Mutating an antibody Fv against FliT

The binder covers a mostly helical surface of the flagellar protein FliT from Limnobacter, where hydrophobic side chains lie among charged and polar ones beside an N-terminal loop. Nothing here comes from a binding measurement: all structures and outcomes are computed.

Target sequence: MNQFRPEPDAHPVIALYAQIAEQAARLLRSAQQSQWDEFALQEQQFSQLVQSLNNYPEDPQTLTESEILLRTVYLRQIMNDNDQTHQLVKLRTDELERALVLQNNADRLEKGYGE

Starting Fv: VH: DVQLQESGPSLVKPSQTLSLTCSVTGDSSTSGRISWIRKFPGNRLEYMGYVNSAGIANYNPSLKSRISITRDTSKNQYYLDLNSVTTEDTATYYCANILYEYWGQGTLVTVSA VL: DIVLTQSPATLSVTPGNSVSLSCRASQSIDKLLHWYQQKSHESPRLLIKAATTLHSGIPSRFSGSGSGTDFTLSINSVETEDFGMYFCQQLENPPYTFGGGTKLEIK

A model of the two together, with the target as the first chain:
């Protein structure tokens, strides 16, 4: 099983945007499939990639017009995927909070009867 | 220079699965990211979906229950499977790169009994 | 889904005259809009990238303008080879939808 590699002639920062876009898509898929253990690992990898982008040396280049457009396309894909992922994470968090409230109420009722 | 070429059967019976291959040759900074598009009789273009370099696909919701887009990086080939076809799936099918700068020549698929 | 509405549906022109084709989006797509030409029995040909950028190899008589929801493809001094279908496509949000097309035909 071969792993895809970035094109040899792509500007390195464009390859990094591509990797971030790929990871954003993985996060969204895992959230859609309720694979939250996988999601947690993927989130760590996503954060590392974003940190690499933030630390990327400023170079006043030299991206071609196609590379600039490609960066814009990747950014939109990242934003669209992250917005959907955020909505799914919020739904999961709200579900867990409601379950915790119900458990705490059940526990207080049980203790009230036992005391 | 990048070239894309669609291949597969030109005739498919209703209820069967339509299976097409996009073969990519040449170097491209967008290699590994392929979209499928189809053109119906009457000149209507429809985005079907794409697959990224990690093999994660995005599908048009109108097709989501029936479509699968996959890839084989060792062959630089990309696959479209469309399940449970009807005559309304008769169209010319294209593959294109992520920026839609390069398109295959298209392959006409007719769905008929 | 973002709907792209192209007008007019058909545009008849005498070669040498100039024309403008409209594409209107149902919501803002910034400048993420492509213009294509498609002749009979050919695949789509990218003309304009990101609303305004002329694609490599496309004649300078083609130009694009617009941002947000209203976009225009202009053809100065139409040549006989320019007749065919013209489509817009948005790349802001998937599904990456196409407009219904404008047929450019000889008057």
């Amino acid at each position: 099983m071969n792993q895809f590699r970035p094109e040899p002639d792509a500007h390195p920062v464009i390859a990094l945007y591509a990797q971030i876009a790929e990871q954003a898509a993985r996060l969204l898929r895992s959230a859609q499939q309720s694979q939250w253990d996988e999601f947690a690992l993927q989130e760590q990898q996503f954060s590392q990639l974003v940190q690499s982008l933030n630390n990327y040396p400023e170079d006043p280049q030299t991206l071609t017009e196609s590379e600039i457009l490609l960066r814009t396309v990747y950014l939109r894909q990242i934003m669209n995927d992250n917005d959907q992922t955020h909505q799914l994470v919020k739904l999961r968090t709200d579900e867990l909070e409601r379950a915790l409230v119900l458990q705490n109420n059940a526990d207080r009722l049980e203790k009230g009867y036992g005391e | 220079d990048v070239q894309l070429q669609e291949s597969g059967p030109s005739l498919v019976k209703p209820s069967q699965t339509l299976s097409l291959t996009c073969s990519v040759t040449g170097d491209s900074s967008t290699s590994g990211r392929i979209s499928w598009i189809r053109k119906f009789p009457g000149n209507r273009l429809e985005y079907m979906g794409y697959v990224n370099s990690a093999g994660i696909a995005n599908y048009n919701p109108s097709l989501k229950s029936r479509i699968s887009i996959t890839r084989d990086t060792s062959k630089n080939q990309y696959y479209l499977d469309l399940n449970s076809v009807t005559t309304e799936d008769t169209a010319t099918y294209y593959c294109a790169n992520i920026l839609y700068e390069y398109w295959g020549q298209g392959t006409l698929v007719t769905v008929s009994a | 889904d973002i709907v792209l509405t192209q007008s007019p549906a058909t545009l008849s022109v005498t070669p040498g005259n100039s024309v403008s084709l409209s594409c209107r989006a149902s919501q803002s797509i910034d400048k993420l809009l492509h213009w294509y030409q498609q002749k009979s029995h050919e695949s789509p040909r990218l003309l304009i990238k990101a609303a305004t950028t002329l694609h490599s190899g496309i004649p300078s008589r083609f130009s694009g303008s617009g941002s947000g929801t209203d976009f225009t493809l202009s053809i100065n001094s139409v040549e006989t080879e320019d007749f065919g279908m013209y489509f817009c496509q948005q790349l802001e949000n998937p599904p990456y939808t196409f407009g219904g097309g404008t047929k450019l035909e000889i008057k």

Binder residues are marked VH or VL, and unmarked residues belong to the target. Numbering is sequential along each chain. Each design is compared with the working design, the best so far, which changes only when a design beats it.

1. VH Ser28 grazes Glu7, while framework residue VL Lys49 hydrogen-bonds to Ser66 and rests on Leu69. Is VH S28R + VL K49F neutral for binding? No, it is predicted to be very detrimental. No reliable pose emerges. Phenylalanine cannot make the lysine's hydrogen bond, but either mutation could be responsible.

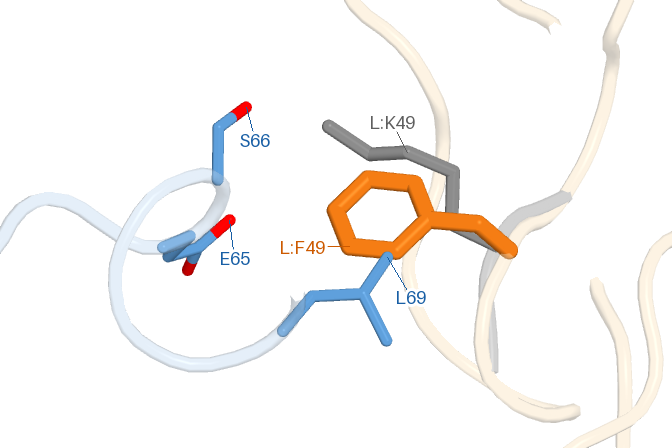
VL K49F overlaid on the earlier pose near Glu65, Ser66 and Leu69, with the old side chain gray, the new one orange and target residues blue. Only one of the repeated predictions is pictured each time, with dashes for its possible hydrogen bonds; some don't hold up in repeat predictions, and the text doesn't count them.

2. VH Ser31 has no steady contact, and VL Leu91 brushes Val73. If we introduce VH S31R + VL L91E, should the binder improve? No, expect a decline. The pose shifts, with VH Arg31 skimming Pro8 and Tyr74 and VL Glu91 pressing on Val73. VH Arg33 trades Glu22 and Tyr74 for a hydrogen bond to Gln77. That rearrangement, or a charge against valine, may be the cost.

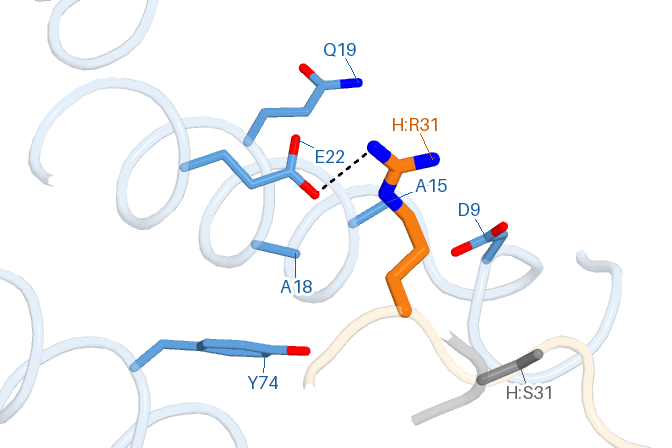
VH S31R near Glu22 and Tyr74, with the old binder overlaid on the new pose.

3. VH Ile56, in CDR-H2, lies across Ala25, Arg26 and Arg29. How would you describe the impact of VH I56L? Negative, by prediction. Leucine keeps Ala25 and Arg26 but loses Arg29. Arginine's long carbon chain offers a packing surface, and leucine's different branching probably covers this patch less fully.

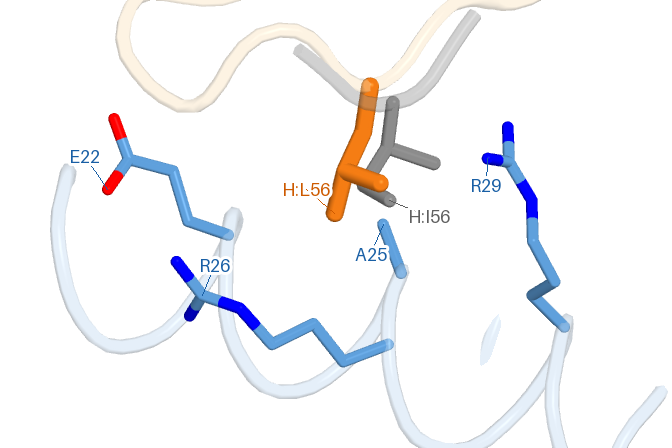
VH I56L beside Ala25, Arg26 and Arg29.

4. VH Arg33 forms a salt bridge with Glu22 and both stacks against and hydrogen-bonds to Tyr74. VH Ile98 packs against Leu70, Val73 and Tyr74. True or false: VH R33L + I98Y boosts affinity. False; predicted affinity falls sharply. The complex cannot be placed with confidence. Leucine lacks arginine's polar tip, and tyrosine may crowd the hydrophobic patch.

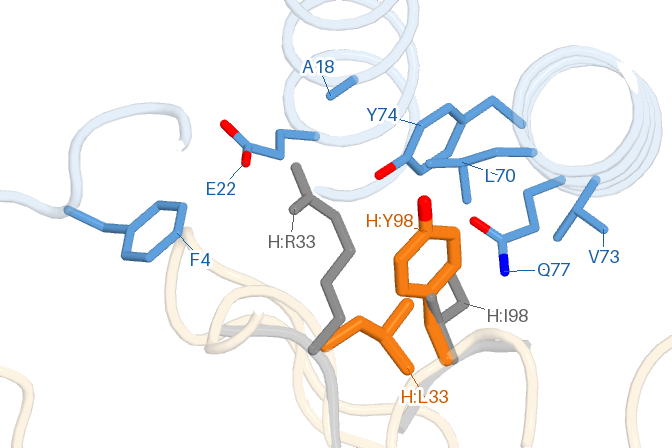
VH R33L + I98Y overlaid on the earlier pose near Glu22, Leu70, Val73 and Tyr74.

5. VH Tyr50 lightly touches Gln77, to which VL Tyr96 hydrogen-bonds. Following VH Y50H + VL Y96Q, how does the binder compare with the working design? It is predicted to bind far worse. There is no dependable pose to interpret, though replacing both rings with smaller groups may leave Gln77 poorly enclosed.

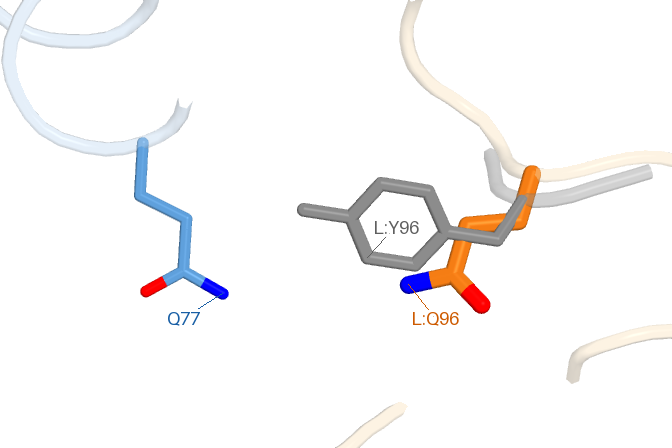
VL Y96Q overlaid on the earlier pose beside Gln77.

6. VL Glu92, in CDR-L3, has a salt bridge to Arg76 and a backbone hydrogen bond to Asn80. Does VL E92W improve recognition of the target? Yes, predicted recognition improves. VL Trp92 lies against Arg76 and makes a backbone hydrogen bond to it, and VL Asn93 also bonds to Arg76. Aromatic rings pair well with arginine, which seems to outweigh losing both the original salt bridge and that of VL Asp30 to Arg76. The bond from VH Glu101 to Ser66 also goes. This becomes the working design.

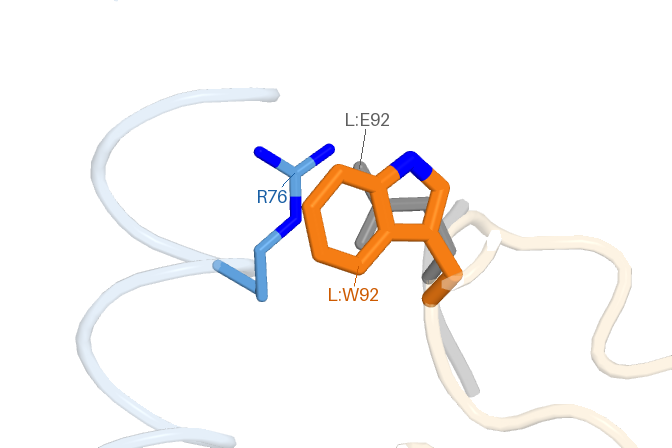
VL E92W beside Arg76.

7. VH Ser53 hydrogen-bonds to Glu22. Is VH S53D neutral for binding? Yes, it is predicted to be about neutral. Aspartate puts a like charge near Glu22, while VL Trp92 and VL Asn93 gain hydrogen bonds to Asn80. Perhaps these compensate, or the serine's bond is worth little.

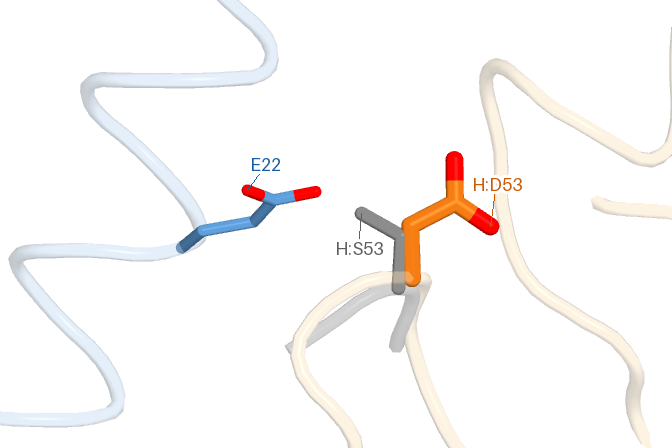
VH S53D beside Glu22.

8. VH Arg33 now leans on Tyr74 and hydrogen-bonds to Gln77, and VH Ile56 still spans Ala25, Arg26 and Arg29. If we introduce VH R33T + I56W, should the binder improve? No, expect weaker binding. VH Thr33 has no lasting contact, and VH Trp56 reaches the arginines but misses Ala25. Either loss could matter, despite VH Glu101 regaining Ser66.

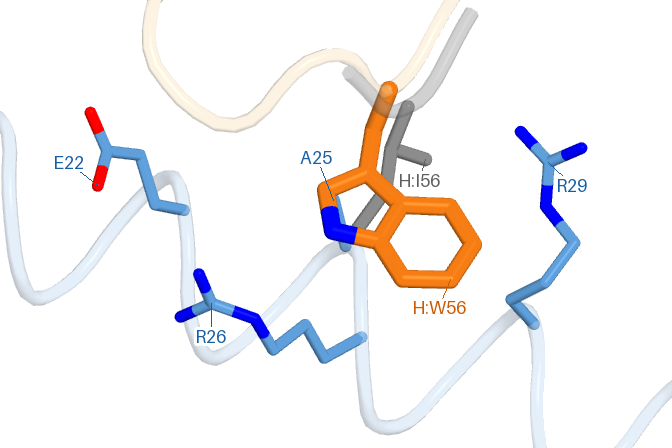
VH I56W near Ala25, Arg26 and Arg29.

9. VH Arg33 contacts Tyr74 and Gln77, and VH Ile98 sits on Leu70, Val73 and Tyr74. How would you describe the impact of VH R33L + I98Y now that VL Trp92 is present? Strongly negative, by prediction. In a shifted pose, VH Leu33 only grazes Gln77 and VH Tyr98 keeps just Leu70. Both lose Tyr74, a plausible cause, although their shares cannot be separated.

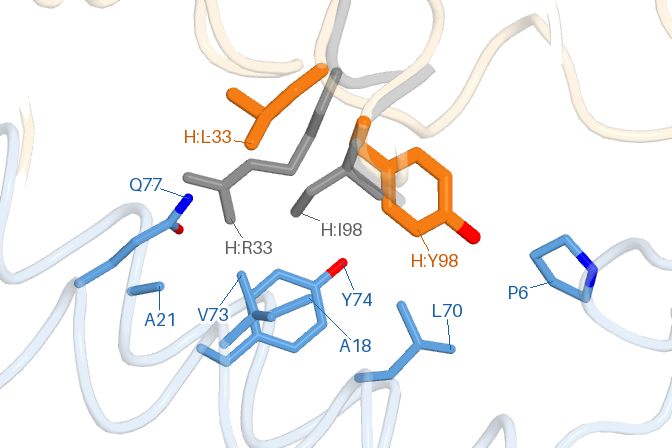
VH R33L + I98Y near Leu70, Val73, Tyr74 and Gln77.

10. VL Ala50 brushes Leu69, and VL Pro94 rests against Asn80. True or false: VL A50L + P94L boosts affinity. False; modelled affinity drops steeply. VL Leu50 does pack against Leu69, but the pose moves, VL Leu94 holds no steady contact, and VL Lys49 loses its bond to Ser66. Extra bulk may displace the Fv, or the loop may need its rigid proline.

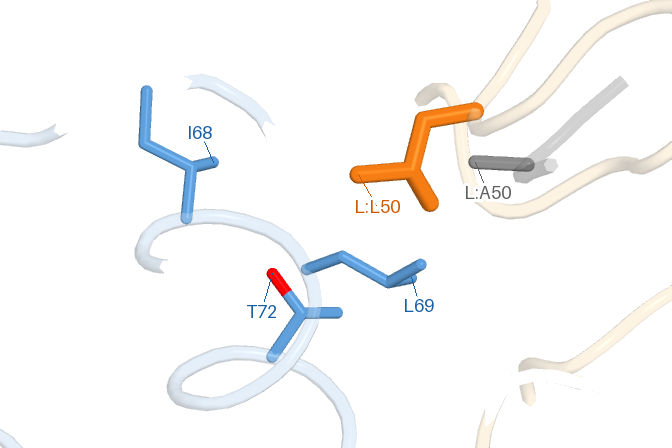
VL A50L near Ile68, Leu69 and Thr72.

11. VH Thr30 makes no consistent contact in the working design. Following VH T30Q, how does the binder compare? It is predicted to bind comparably. Glutamine finds no partner either, which probably explains the indifference, although VL Asn93 picks up a bond to Asn80.

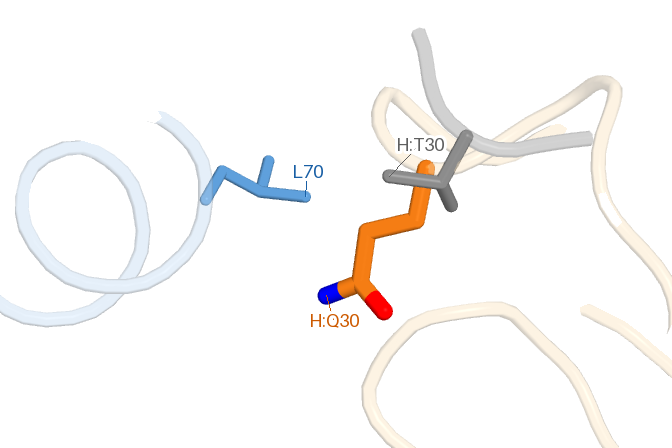
VH T30Q near Leu70.

12. VH Ile56 covers Ala25, Arg26 and Arg29, while VL Leu32 packs against Thr72 and Arg76. Does VH I56V + VL L32A improve recognition? No, predicted recognition worsens. VH Val56 loses Arg26, and VL Ala32 merely skims Leu69. The pose shifts and brings new VL packing on Glu65, Thr72 and Val73, apparently too little to make up for shortening both side chains.

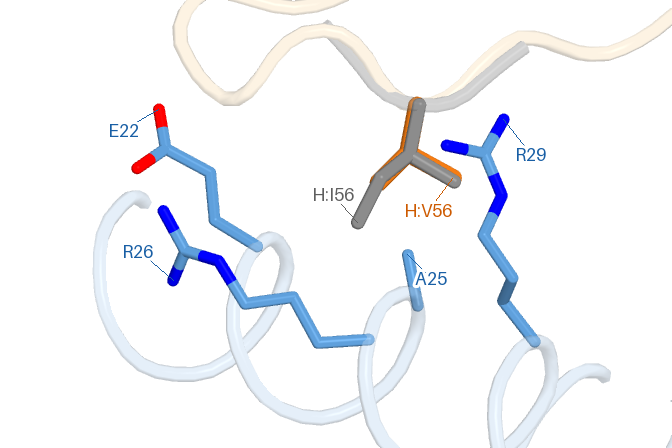
VH I56V beside Ala25, Arg26 and Arg29.

13. VL Lys49 hydrogen-bonds to Ser66, and VL Thr53 just reaches Glu65. Is VL K49R + T53M neutral for binding? Yes, little change is predicted. VL Arg49 keeps the Ser66 bond and adds a salt bridge to Glu65 and packing on Leu69, while VL Met53 has no regular partner. The contacts do not explain why the additions bring no gain.

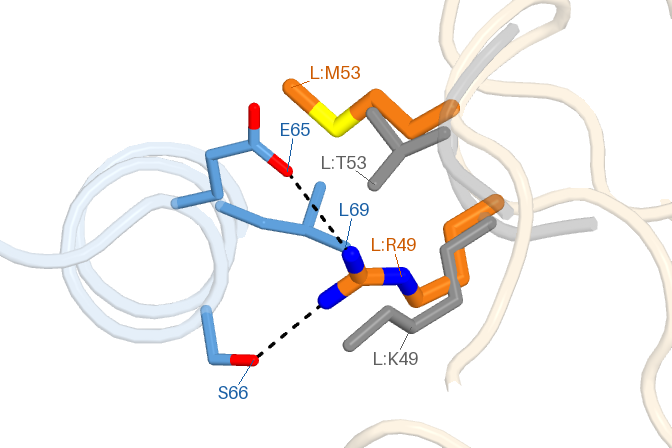
VL K49R + T53M near Glu65, Ser66 and Leu69.

14. VH Ser29, in CDR-H1, has no steady contact, and VH Ser53 hydrogen-bonds to Glu22. If we introduce VH S29M + S53G, should the binder improve? Yes, improvement is expected. VH Met29 packs against Ala10, Ser66, Glu67 and Leu70 and makes a backbone hydrogen bond to Glu7. VH Gly53 only grazes Glu22, and VH Ile98 lets go of Leu70. Flexible, nonpolar methionine seems suited to the space between loop and helix, but neither mutation is tested alone. Both join VL E92W in the working design.

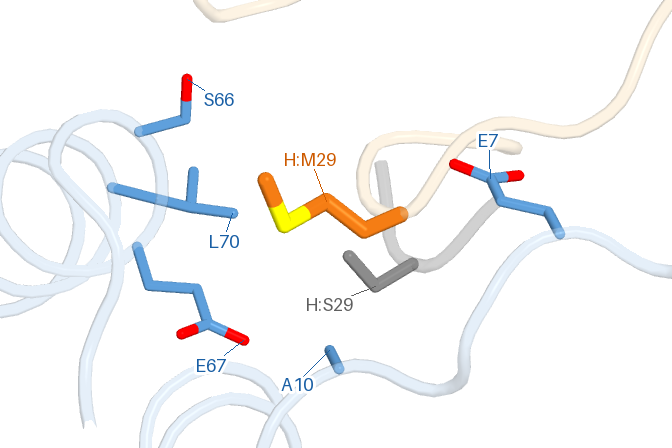
VH S29M among Glu7, Ala10, Ser66, Glu67 and Leu70.

15. VL Pro94 now makes only glancing contact with Asn80. How would you describe the impact of VL P94L? Negligible, by prediction. Leucine touches Asn80 just as lightly, and VH Tyr50 settles against Gln77. This casts suspicion on VL A50L in design 10, though the working design has since changed.

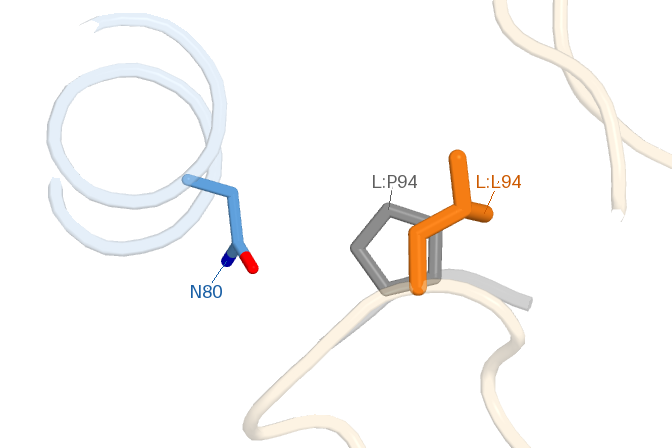
VL P94L beside Asn80.

16. VH Glu101 brushes Ser66, and VL Asn93 hydrogen-bonds to Arg76. True or false: VH E101G + VL N93D boosts affinity. False; computed affinity falls a long way. VL Asp93 gains a salt bridge to Arg76 and a hydrogen bond to Asn80, while VH Gly101 loses touch. The pose shifts, and despite new CDR-H3 packing, VH Met29 comes off Ala10, Ser66 and Leu70. Glycine may loosen CDR-H3, or the new charge may pull the Fv askew.

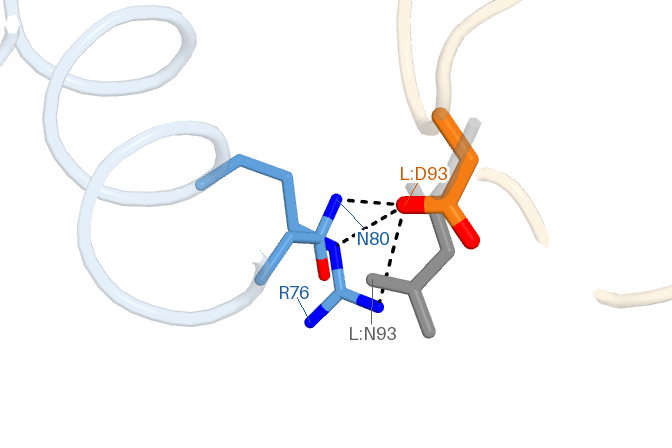
VL N93D beside Arg76 and Asn80.

17. VL Tyr96 now only skims Gln77. Following VL Y96R, how does the binder compare with the working design? Predicted binding is about the same. Arginine hydrogen-bonds to Gln77, VH Tyr50 packs against that residue, and VH Ile98 regains Leu70. A long polar side chain seems able to replace tyrosine here without advantage.

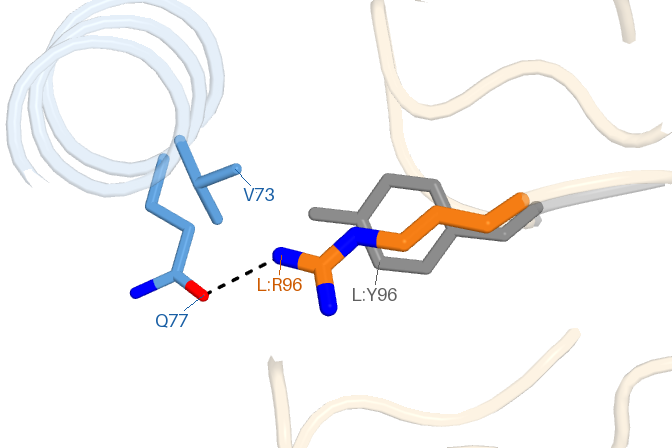
VL Y96R near Val73 and Gln77.

18. VH Ile56 still lies over Ala25, Arg26 and Arg29. Does VH I56F improve recognition? No; predicted recognition is essentially unaffected. Phenylalanine keeps the whole patch, unlike leucine, tryptophan and valine, which suggests that coverage matters more than size.

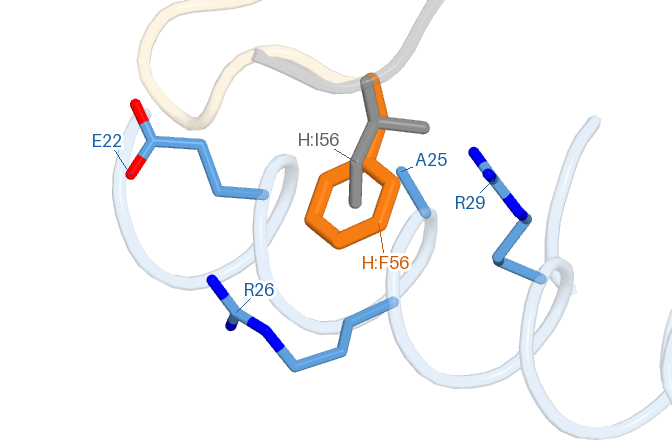
VH I56F beside Ala25, Arg26 and Arg29.

The best design overall is design 14, carrying VH S29M + S53G and VL E92W. It has a confidently modelled interface and is predicted to bind far better than the starting Fv.

Final Fv: VH: DVQLQESGPSLVKPSQTLSLTCSVTGDSMTSGRISWIRKFPGNRLEYMGYVNGAGIANYNPSLKSRISITRDTSKNQYYLDLNSVTTEDTATYYCANILYEYWGQGTLVTVSA VL: DIVLTQSPATLSVTPGNSVSLSCRASQSIDKLLHWYQQKSHESPRLLIKAATTLHSGIPSRFSGSGSGTDFTLSINSVETEDFGMYFCQQLWNPPYTFGGGTKLEIK

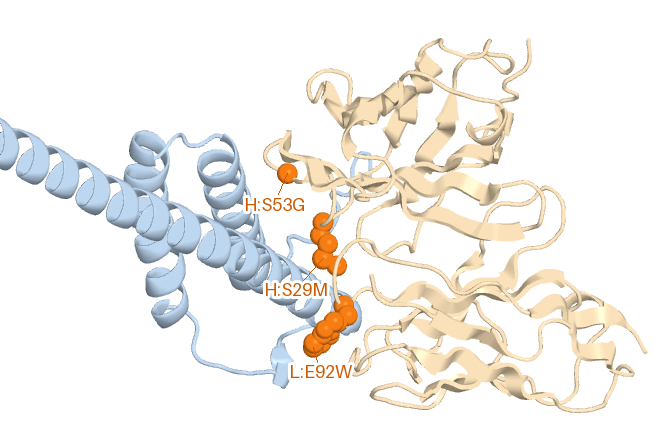
The whole final complex, with the target pale blue, the binder pale orange and side chains that differ from the start as orange spheres.

The predictions favor broad packing against this target. Arg76 suits tryptophan at VL 92, supported by VL Leu32 and a hydrogen bond from VL Asn93. The space between Ala10 and Leu70 suits methionine at VH 29, in combination with VH Gly53. VH Ile98 and VH Leu99 supply aliphatic cover for Leu69, Leu70 and Val73, and VH 56 needs a hydrophobic side chain spanning Ala25, Arg26 and Arg29, such as isoleucine or phenylalanine.

Among polar positions, the predictions favor keeping VH Arg33, which engages Glu22 and Tyr74 in the final model, and lysine or arginine at VL 49. VH 30, VL 94 and VL 96 each tolerate a substitution without gain.

Avoid leucine at VH 56, and be wary of replacing VH Arg33, enlarging VH Ile98 or VL Ala50, or shortening VL Leu32, though those warnings come from paired mutations. An added salt bridge is no assurance of progress: neither design that introduces one is predicted to bind better.